# Nanobody variants against RNA pyrophosphohydrolase

The target was RNA pyrophosphohydrolase from Burkholderiaceae.

Target sequence: MKERATVLCVRDNRILLVARLRSRWALPGGRIRRGEAPHEAALRELEEETTLTATELTYLFQFSGFNTQHYAFFAEVVHQSIAQPSNEIARCKWFAPVKIGTLSTSVPTREIVELFFQHVAAVELGGLRRMSEQVVDVAP

Starting nanobody, numbered sequentially along the chain: QLQLVESGGGLVQAGGSMRLSCAASRNLDNFIVGWHRQAPGKQRELVAKIVAGSTLYADSVKGRFTISRDNTKNTVYLQMNSLKVEDTAVYYCAALRLASLRTYWGQGTQVTVSS

Predicted starting complex, target first:
Amino acid sequence: MKERATVLCVRDNRILLVARLRSRWALPGGRIRRGEAPHEAALRELEEETTLTATELTYLFQFSGFNTQHYAFFAEVVHQSIAQPSNEIARCKWFAPVKIGTLSTSVPTREIVELFFQHVAAVELGGLRRMSEQVVDVAP
Amino acid sequence: QLQLVESGGGLVQAGGSMRLSCAASRNLDNFIVGWHRQAPGKQRELVAKIVAGSTLYADSVKGRFTISRDNTKNTVYLQMNSLKVEDTAVYYCAALRLASLRTYWGQGTQVTVSS
Repeated sequence: MKERATVLCVRDNRILLVARLRSRWALPGGRIRRGEAPHEAALRELEEETTLTATELTYLFQFSGFNTQHYAFFAEVVHQSIAQPSNEIARCKWFAPVKIGTLSTSVPTREIVELFFQHVAAVELGGLRRMSEQVVDVAP
Repeated sequence: QLQLVESGGGLVQAGGSMRLSCAASRNLDNFIVGWHRQAPGKQRELVAKIVAGSTLYADSVKGRFTISRDNTKNTVYLQMNSLKVEDTAVYYCAALRLASLRTYWGQGTQVTVSS
């Protein structure tokens, strides 16, 4: 089973996607090297593909694709930093999530984005009921 | 940490307008932001939120209220027009941090609409 690190970068309500020349859009990411931790691969791939450096990286979940295990991370980047295509990447672009359903994207990318926002929606519904009674500051 | 401070509430006559502001202690790029309200004896309800550049409004306020944000000032606004007595409530600013799925709330600001 191949292991990959995959990065969700969200800024101004948009998600960063990358594409190789004449390829479908995908989340930044790549293979985890021998001896490399998944979070190390996430940081490396983000920088290699987009020149972005994460100021904070948070593990989200694992997603199993065909013959591939994805370790999904959320990355925060310096405000106003610019993603520039680098290495084998030809394009970088920030997309509104509503647009992602109409893009030519890789199957893992679509699934991971959908899972993430399903998770957000579930937390919002549960959180609304609890927040009628308290303000909570809980670190991950 | 994120701190949210609401301002702009007060007393207003029906048919009037009011703008609420929510000042954040940091940039809100990785947050879903919105406004909720709680009227006396009722459950807190969503009024408006911004999700991925799109806006969502409760049916009771559509066409009358507008949510917006200014990322350079780390501020979220709620423009309330054509106010009705039933809009009387404490209004809360809320921000959900996408990385942690944790929600931060302000202390609220009272809006009272008199006939």

All structures and effects on binding were computed rather than measured, and are at best reasonable guesses.

## 1. Variant K49H

The edit K49H, in the nanobody's CDR2, gave a poorer predicted binder than the starting design. Histidine is shorter than lysine and mostly uncharged, but neither design could be placed reliably on the target, so no contact explained the difference. K49 was retained.

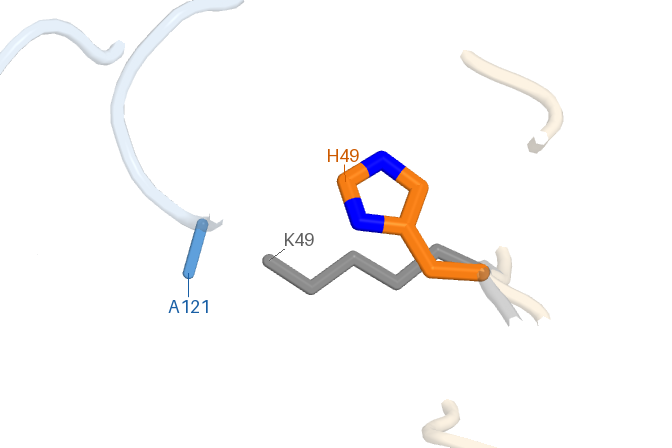
Overlay of K49H near target A121, with the old side chain in gray, the new one in orange and target residues in blue. Each close-up shows one of several predicted models, with close polar atoms joined by dashes; the text follows the consensus of the predictions, so the two can differ.

## 2. Variant S54K, A99W

Combining S54K in CDR2 with A99W in CDR3 had a negative predicted effect. One edit added a positive charge and the other a bulky ring. The binding mode remained uncertain, and the loss could not be assigned to either edit. The pair was dropped.

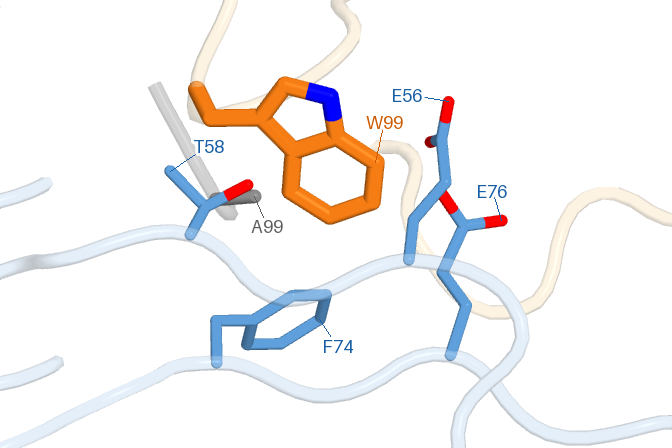
A99W beside target E56, T58, F74 and E76.

## 3. Variant R97N

With R97N in CDR3, the nanobody scored below the starting design. A long, charged side chain became a short, neutral amide, but without a dependable model of either complex the cause stayed unclear. R97 was kept.

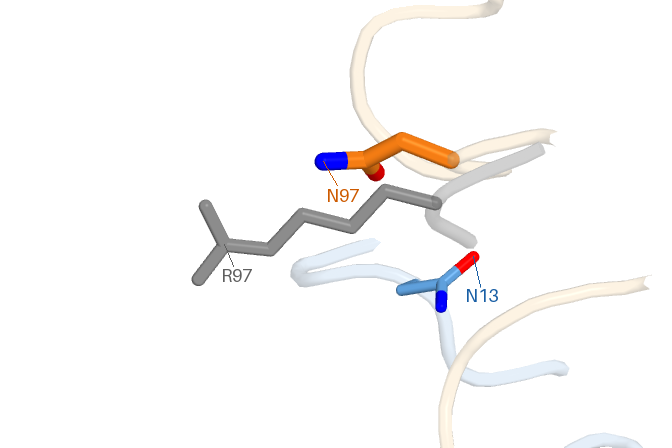
Overlay of R97N near target N13.

## 4. Variant V51F

The CDR2 edit V51F brought a large predicted gain. The previously uncertain complex now had a well-defined arrangement, with the nanobody's F51 against target V10, F116, F117 and V120. These residues formed a hydrophobic patch where a strand met a helix. Phenylalanine probably reached farther into it than valine could, burying nonpolar surface among the target's own rings. This variant became the best design so far.

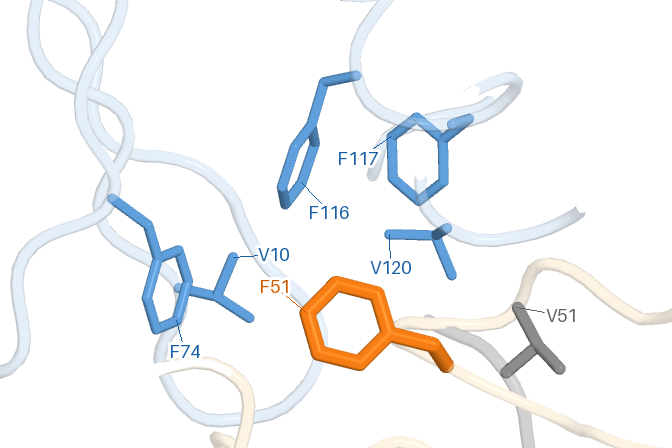
V51F among target V10, F74, F116, F117 and V120.

## 5. Variant F51N, A99M

The variant carrying F51N and A99M was predicted to bind far worse than the best design so far. Beforehand, F51 had occupied the hydrophobic patch, while A99 lay against target E56 and E76 and made a backbone hydrogen bond to target T58. Afterwards, the nanobody had no reliable placement. Exchanging the ring for a polar amide was the likeliest cause, although methionine may have contributed. Neither edit was kept.

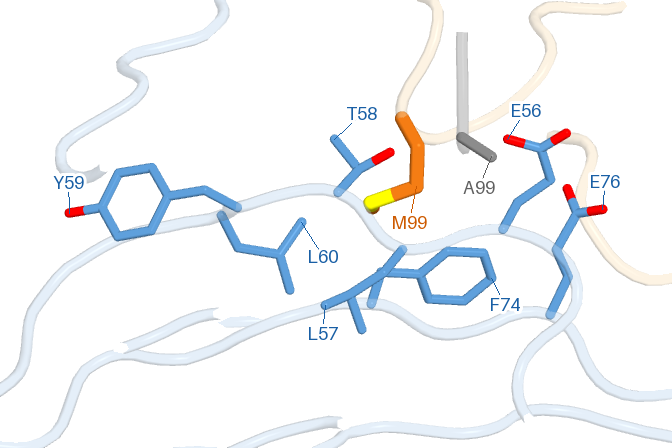
Overlay of A99M near target E56, T58, L60, F74 and E76.

## 6. Variant A95I

A95I, in CDR3, left predicted binding about the same. Like alanine, the larger isoleucine only grazed target L125. Elsewhere, the nanobody's T103 moved its hydrogen bond from the backbone of target L125 to that of G126, and the nanobody's L56 lost contact with target A121. The added bulk apparently found little to bury, and A95 stayed.

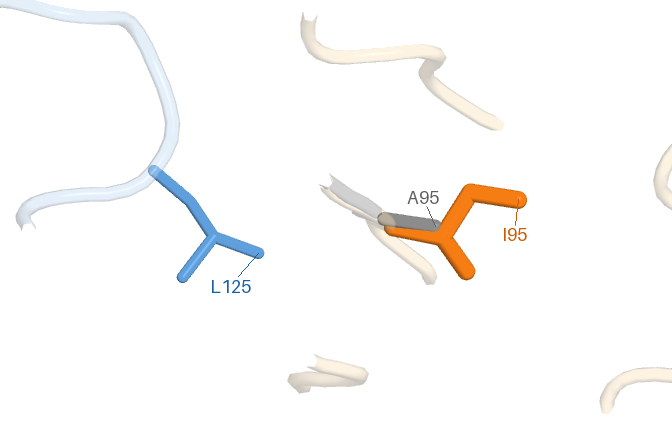
A95I next to target L125.

## 7. Variant S54K

On its own, S54K made a better predicted binder. Both serine and lysine rested against target F117, so the contacts offered no clear explanation, although lysine's longer hydrocarbon stem may have covered the ring more fully. The result pointed to A99W as the liability in variant 2, with the caveat that that variant lacked F51. S54K joined V51F in the best design so far.

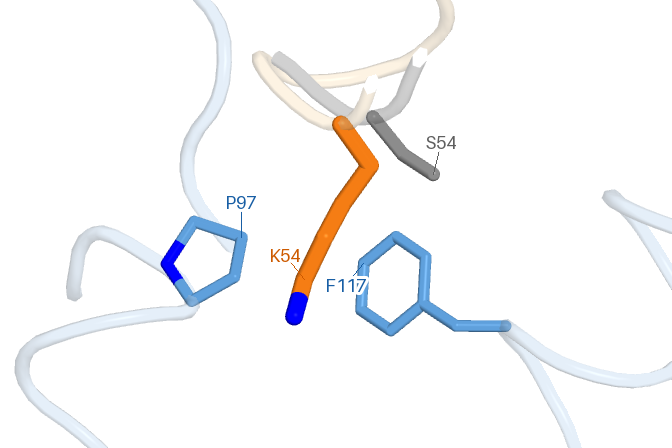
S54K with target P97 and F117.

## 8. Variant N30S

The predicted effect of N30S, in CDR1, was neutral. Serine met the same target residues as asparagine, F74 and E76, suggesting that either small polar side chain suited the site. The nanobody's N27 gained a contact with target H79, while its F51 lost one with target F74. The edit was not carried forward.

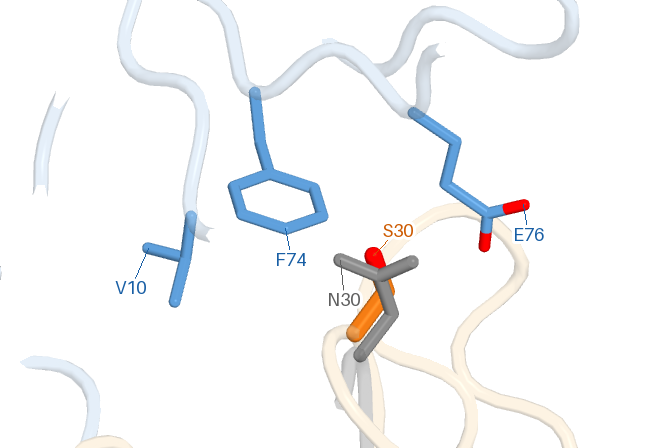
N30S near target V10, F74 and E76.

## 9. Variant A52V

The CDR2 variant A52V scored about level with the best design so far. Alanine had touched target F117, and valine also reached target V10, N13 and P97. However, the neighboring nanobody residue F51 lost its own contact with F117, so one improvement in packing may have come at the cost of another. A52 was retained.

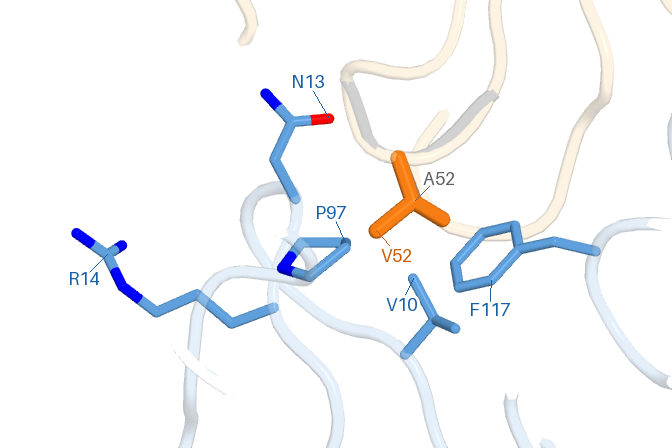
A52V among target V10, N13, R14, P97 and F117.

## 10. Variant A95V

A95V produced no appreciable predicted change. Valine, like alanine, made only glancing contact with target L125, and the nanobody's T103 lost its hydrogen bond to that residue's backbone without evident cost. Together with A95I, this suggested that position 95 was too peripheral to reward a larger aliphatic group. Alanine again remained.

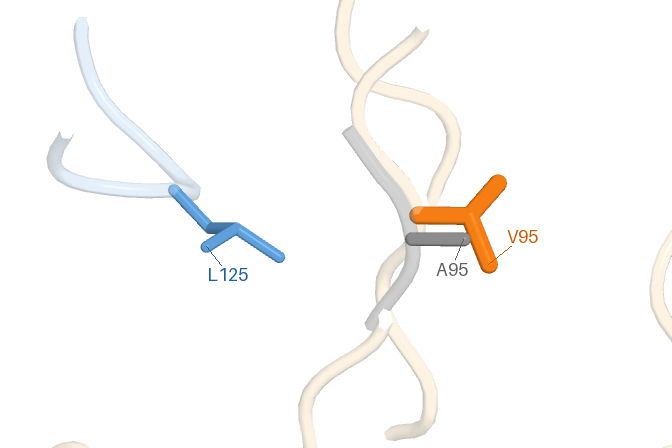
A95V beside target L125.

## 11. Variant L56N

The edit L56N, in CDR2, led to a predicted loss. Leucine had only brushed target A121, whereas asparagine sat more closely against it. Closer contact need not be favorable: alanine's methyl group offers an amide no hydrogen bond to replace those it makes with water, which may explain the result. L56 was kept.

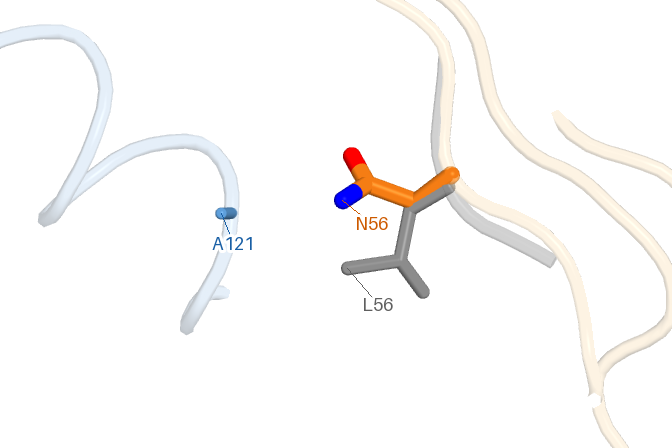
L56N next to target A121.

## 12. Variant F51D

With F51D alone, the predicted effect was strongly negative. Phenylalanine had nestled among target V10, F74, F116, F117 and V120, and with aspartate the complex could no longer be modelled with confidence. A short carboxylate would leave this patch unfilled and be costly to bury. The result agreed with the poor showing of the designs carrying valine or asparagine here, and F51 stayed.

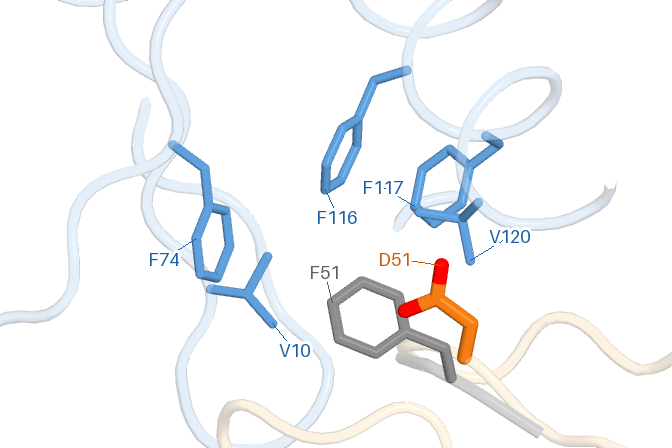
Overlay of F51D with target V10, F74, F116, F117 and V120.

## 13. Variant K49W, T103W

Introducing K49W in CDR2 and T103W in CDR3 left predicted binding essentially unchanged. K49 had donated hydrogen bonds to the backbone of target V120, A121 and V123, at the end of a helix, where exposed carbonyls suit a positive amine. W49 instead lay against target V120, A121 and E124. At position 103, contact and hydrogen bonding with target L125 gave way to contacts with E124, G127, L128 and M131.

The surroundings also shifted. Among other changes, the nanobody's H36 left target L125 and hydrogen-bonded to E124, and its F51 lost contact with target F117. New interactions seemed roughly to offset the lost ones, though the separate effects of the edits were unknown. Neither was adopted.

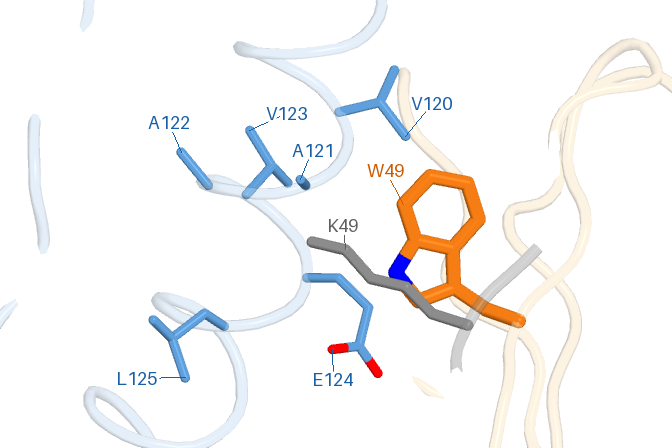
K49W alongside target residues V120 to L125.

## 14. Variant D29E, A99Y

Pairing D29E in CDR1 with A99Y gave a much poorer predicted binder. D29 had touched target R11 and hydrogen-bonded to the backbone of target D12, despite the nearby like charge. A99 had rested against target E56 and E76. The variant lacked a trustworthy binding mode. Tyrosine may have been too bulky, as suspected for tryptophan at this position, but the longer glutamate could also have disrupted the hydrogen bond. Both edits were discarded.

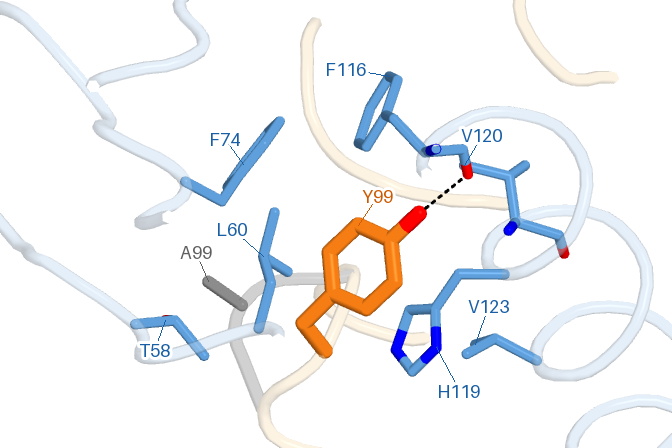
A99Y with target T58, L60, F74, F116, H119, V120 and V123.

## 15. Variant A52N, R97K

A52N and R97K together caused a large predicted loss. In the best design so far, A52 touched target F117 and R97 formed salt bridges with target E56 and E76. After the edits, the nanobody's position was uncertain. Lysine preserves charge but lacks arginine's broad guanidinium group, which may have been needed to engage the glutamates, a reading consistent with R97N. Asparagine beside an aromatic ring could also have been responsible. The pair was not kept.

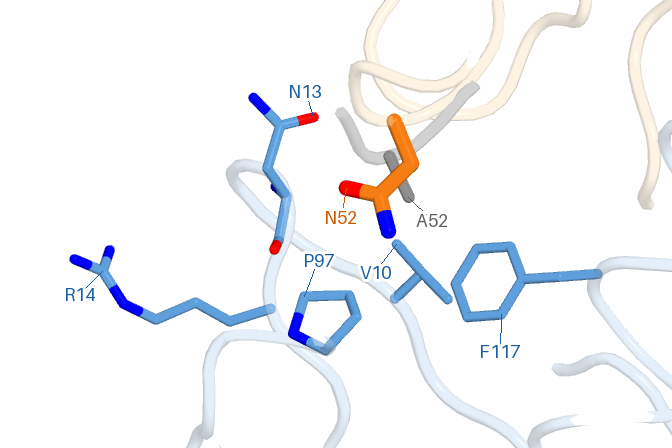
A52N near target V10, N13, R14, P97 and F117.

## 16. Variant A99V, L101W

With A99V and L101W, both in CDR3, the nanobody was predicted to bind better. V99 kept alanine's contacts with target E56 and E76 and added T58 and F74. L101 had scarcely reached target G127, whereas W101 lay against target V123, R129, R130 and M131. Nearby, the nanobody's T103 switched its hydrogen bond from the backbone of target L125 to that of G126, and its L96 lost contact with target V123.

Valine plausibly filled a small space over the target's strands, while tryptophan's broad ring suited the nonpolar side chains and arginine stems around it. Neither edit was tested alone, so the gain belonged to the pair, and both were carried forward.

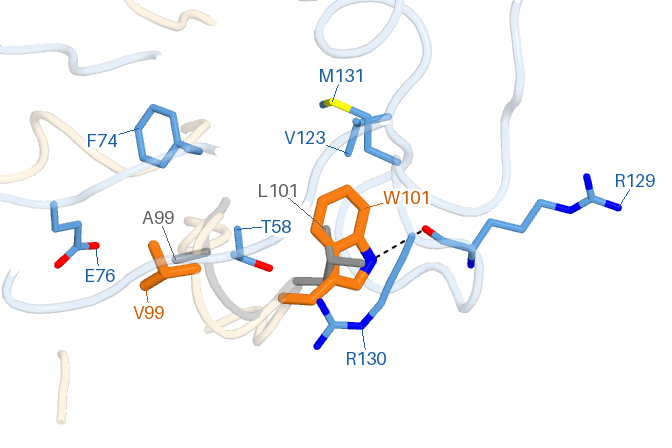
A99V and L101W with target T58, F74, E76, V123, R129, R130 and M131.

## 17. Variant T103Q

The T103Q variant scored below the best design so far. Threonine had touched target L125 and G126 and hydrogen-bonded to the G126 backbone. Glutamine kept only the contact with L125, which the nanobody's W105 now also reached. The compact threonine may have fitted this loop better, although variants 10 and 13 had lost a hydrogen bond here without a net penalty, so that bond alone was an incomplete explanation. T103 was retained.

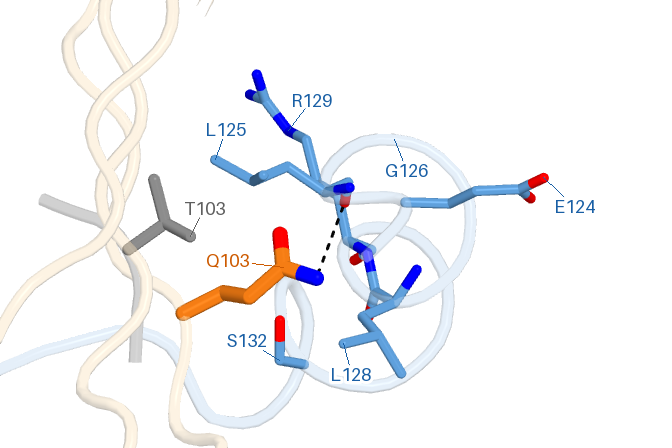
T103Q beside target E124, L125, G126, L128, R129 and S132.

## The final design

Variant 16 was the best overall. It carried V51F, S54K, A99V and L101W, had a confidently modelled interface, and was predicted to bind far better than the starting design.

Final sequence: QLQLVESGGGLVQAGGSMRLSCAASRNLDNFIVGWHRQAPGKQRELVAKIFAGKTLYADSVKGRFTISRDNTKNTVYLQMNSLKVEDTAVYYCAALRLVSWRTYWGQGTQVTVSS

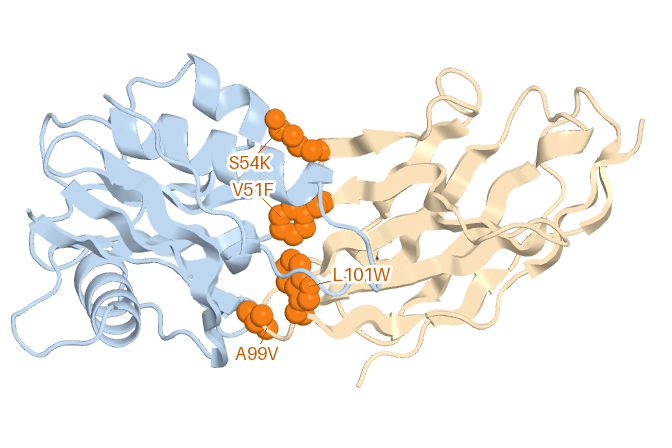
The whole final complex, with the target in pale blue, the nanobody in pale orange and side chains that differ from the start as orange spheres.

## What this target wants from a binder

Above all, the predictions favored phenylalanine at nanobody position 51, set into the hydrophobic patch of target V10, F74, F116, F117 and V120. Around it, they preferred lysine to serine at 54, against target F117, and leucine to asparagine at 56, beside target A121. The nanobody's K49 supplied hydrogen bonds to the end of the target helix.

In CDR3, they favored arginine at 97, paired with target E76, and threonine at 103, against the target loop at L125 and G126. A compact valine at 99 over the target's strands was favored jointly with tryptophan at 101, which reached target V123 and R129 to M131.

The predictions argued most clearly against a small or polar residue at 51. Large side chains at 99 also looked unfavorable, although they were only tested alongside other edits. Extra aliphatic bulk at 52 or 95, or serine at 30, brought no predicted benefit.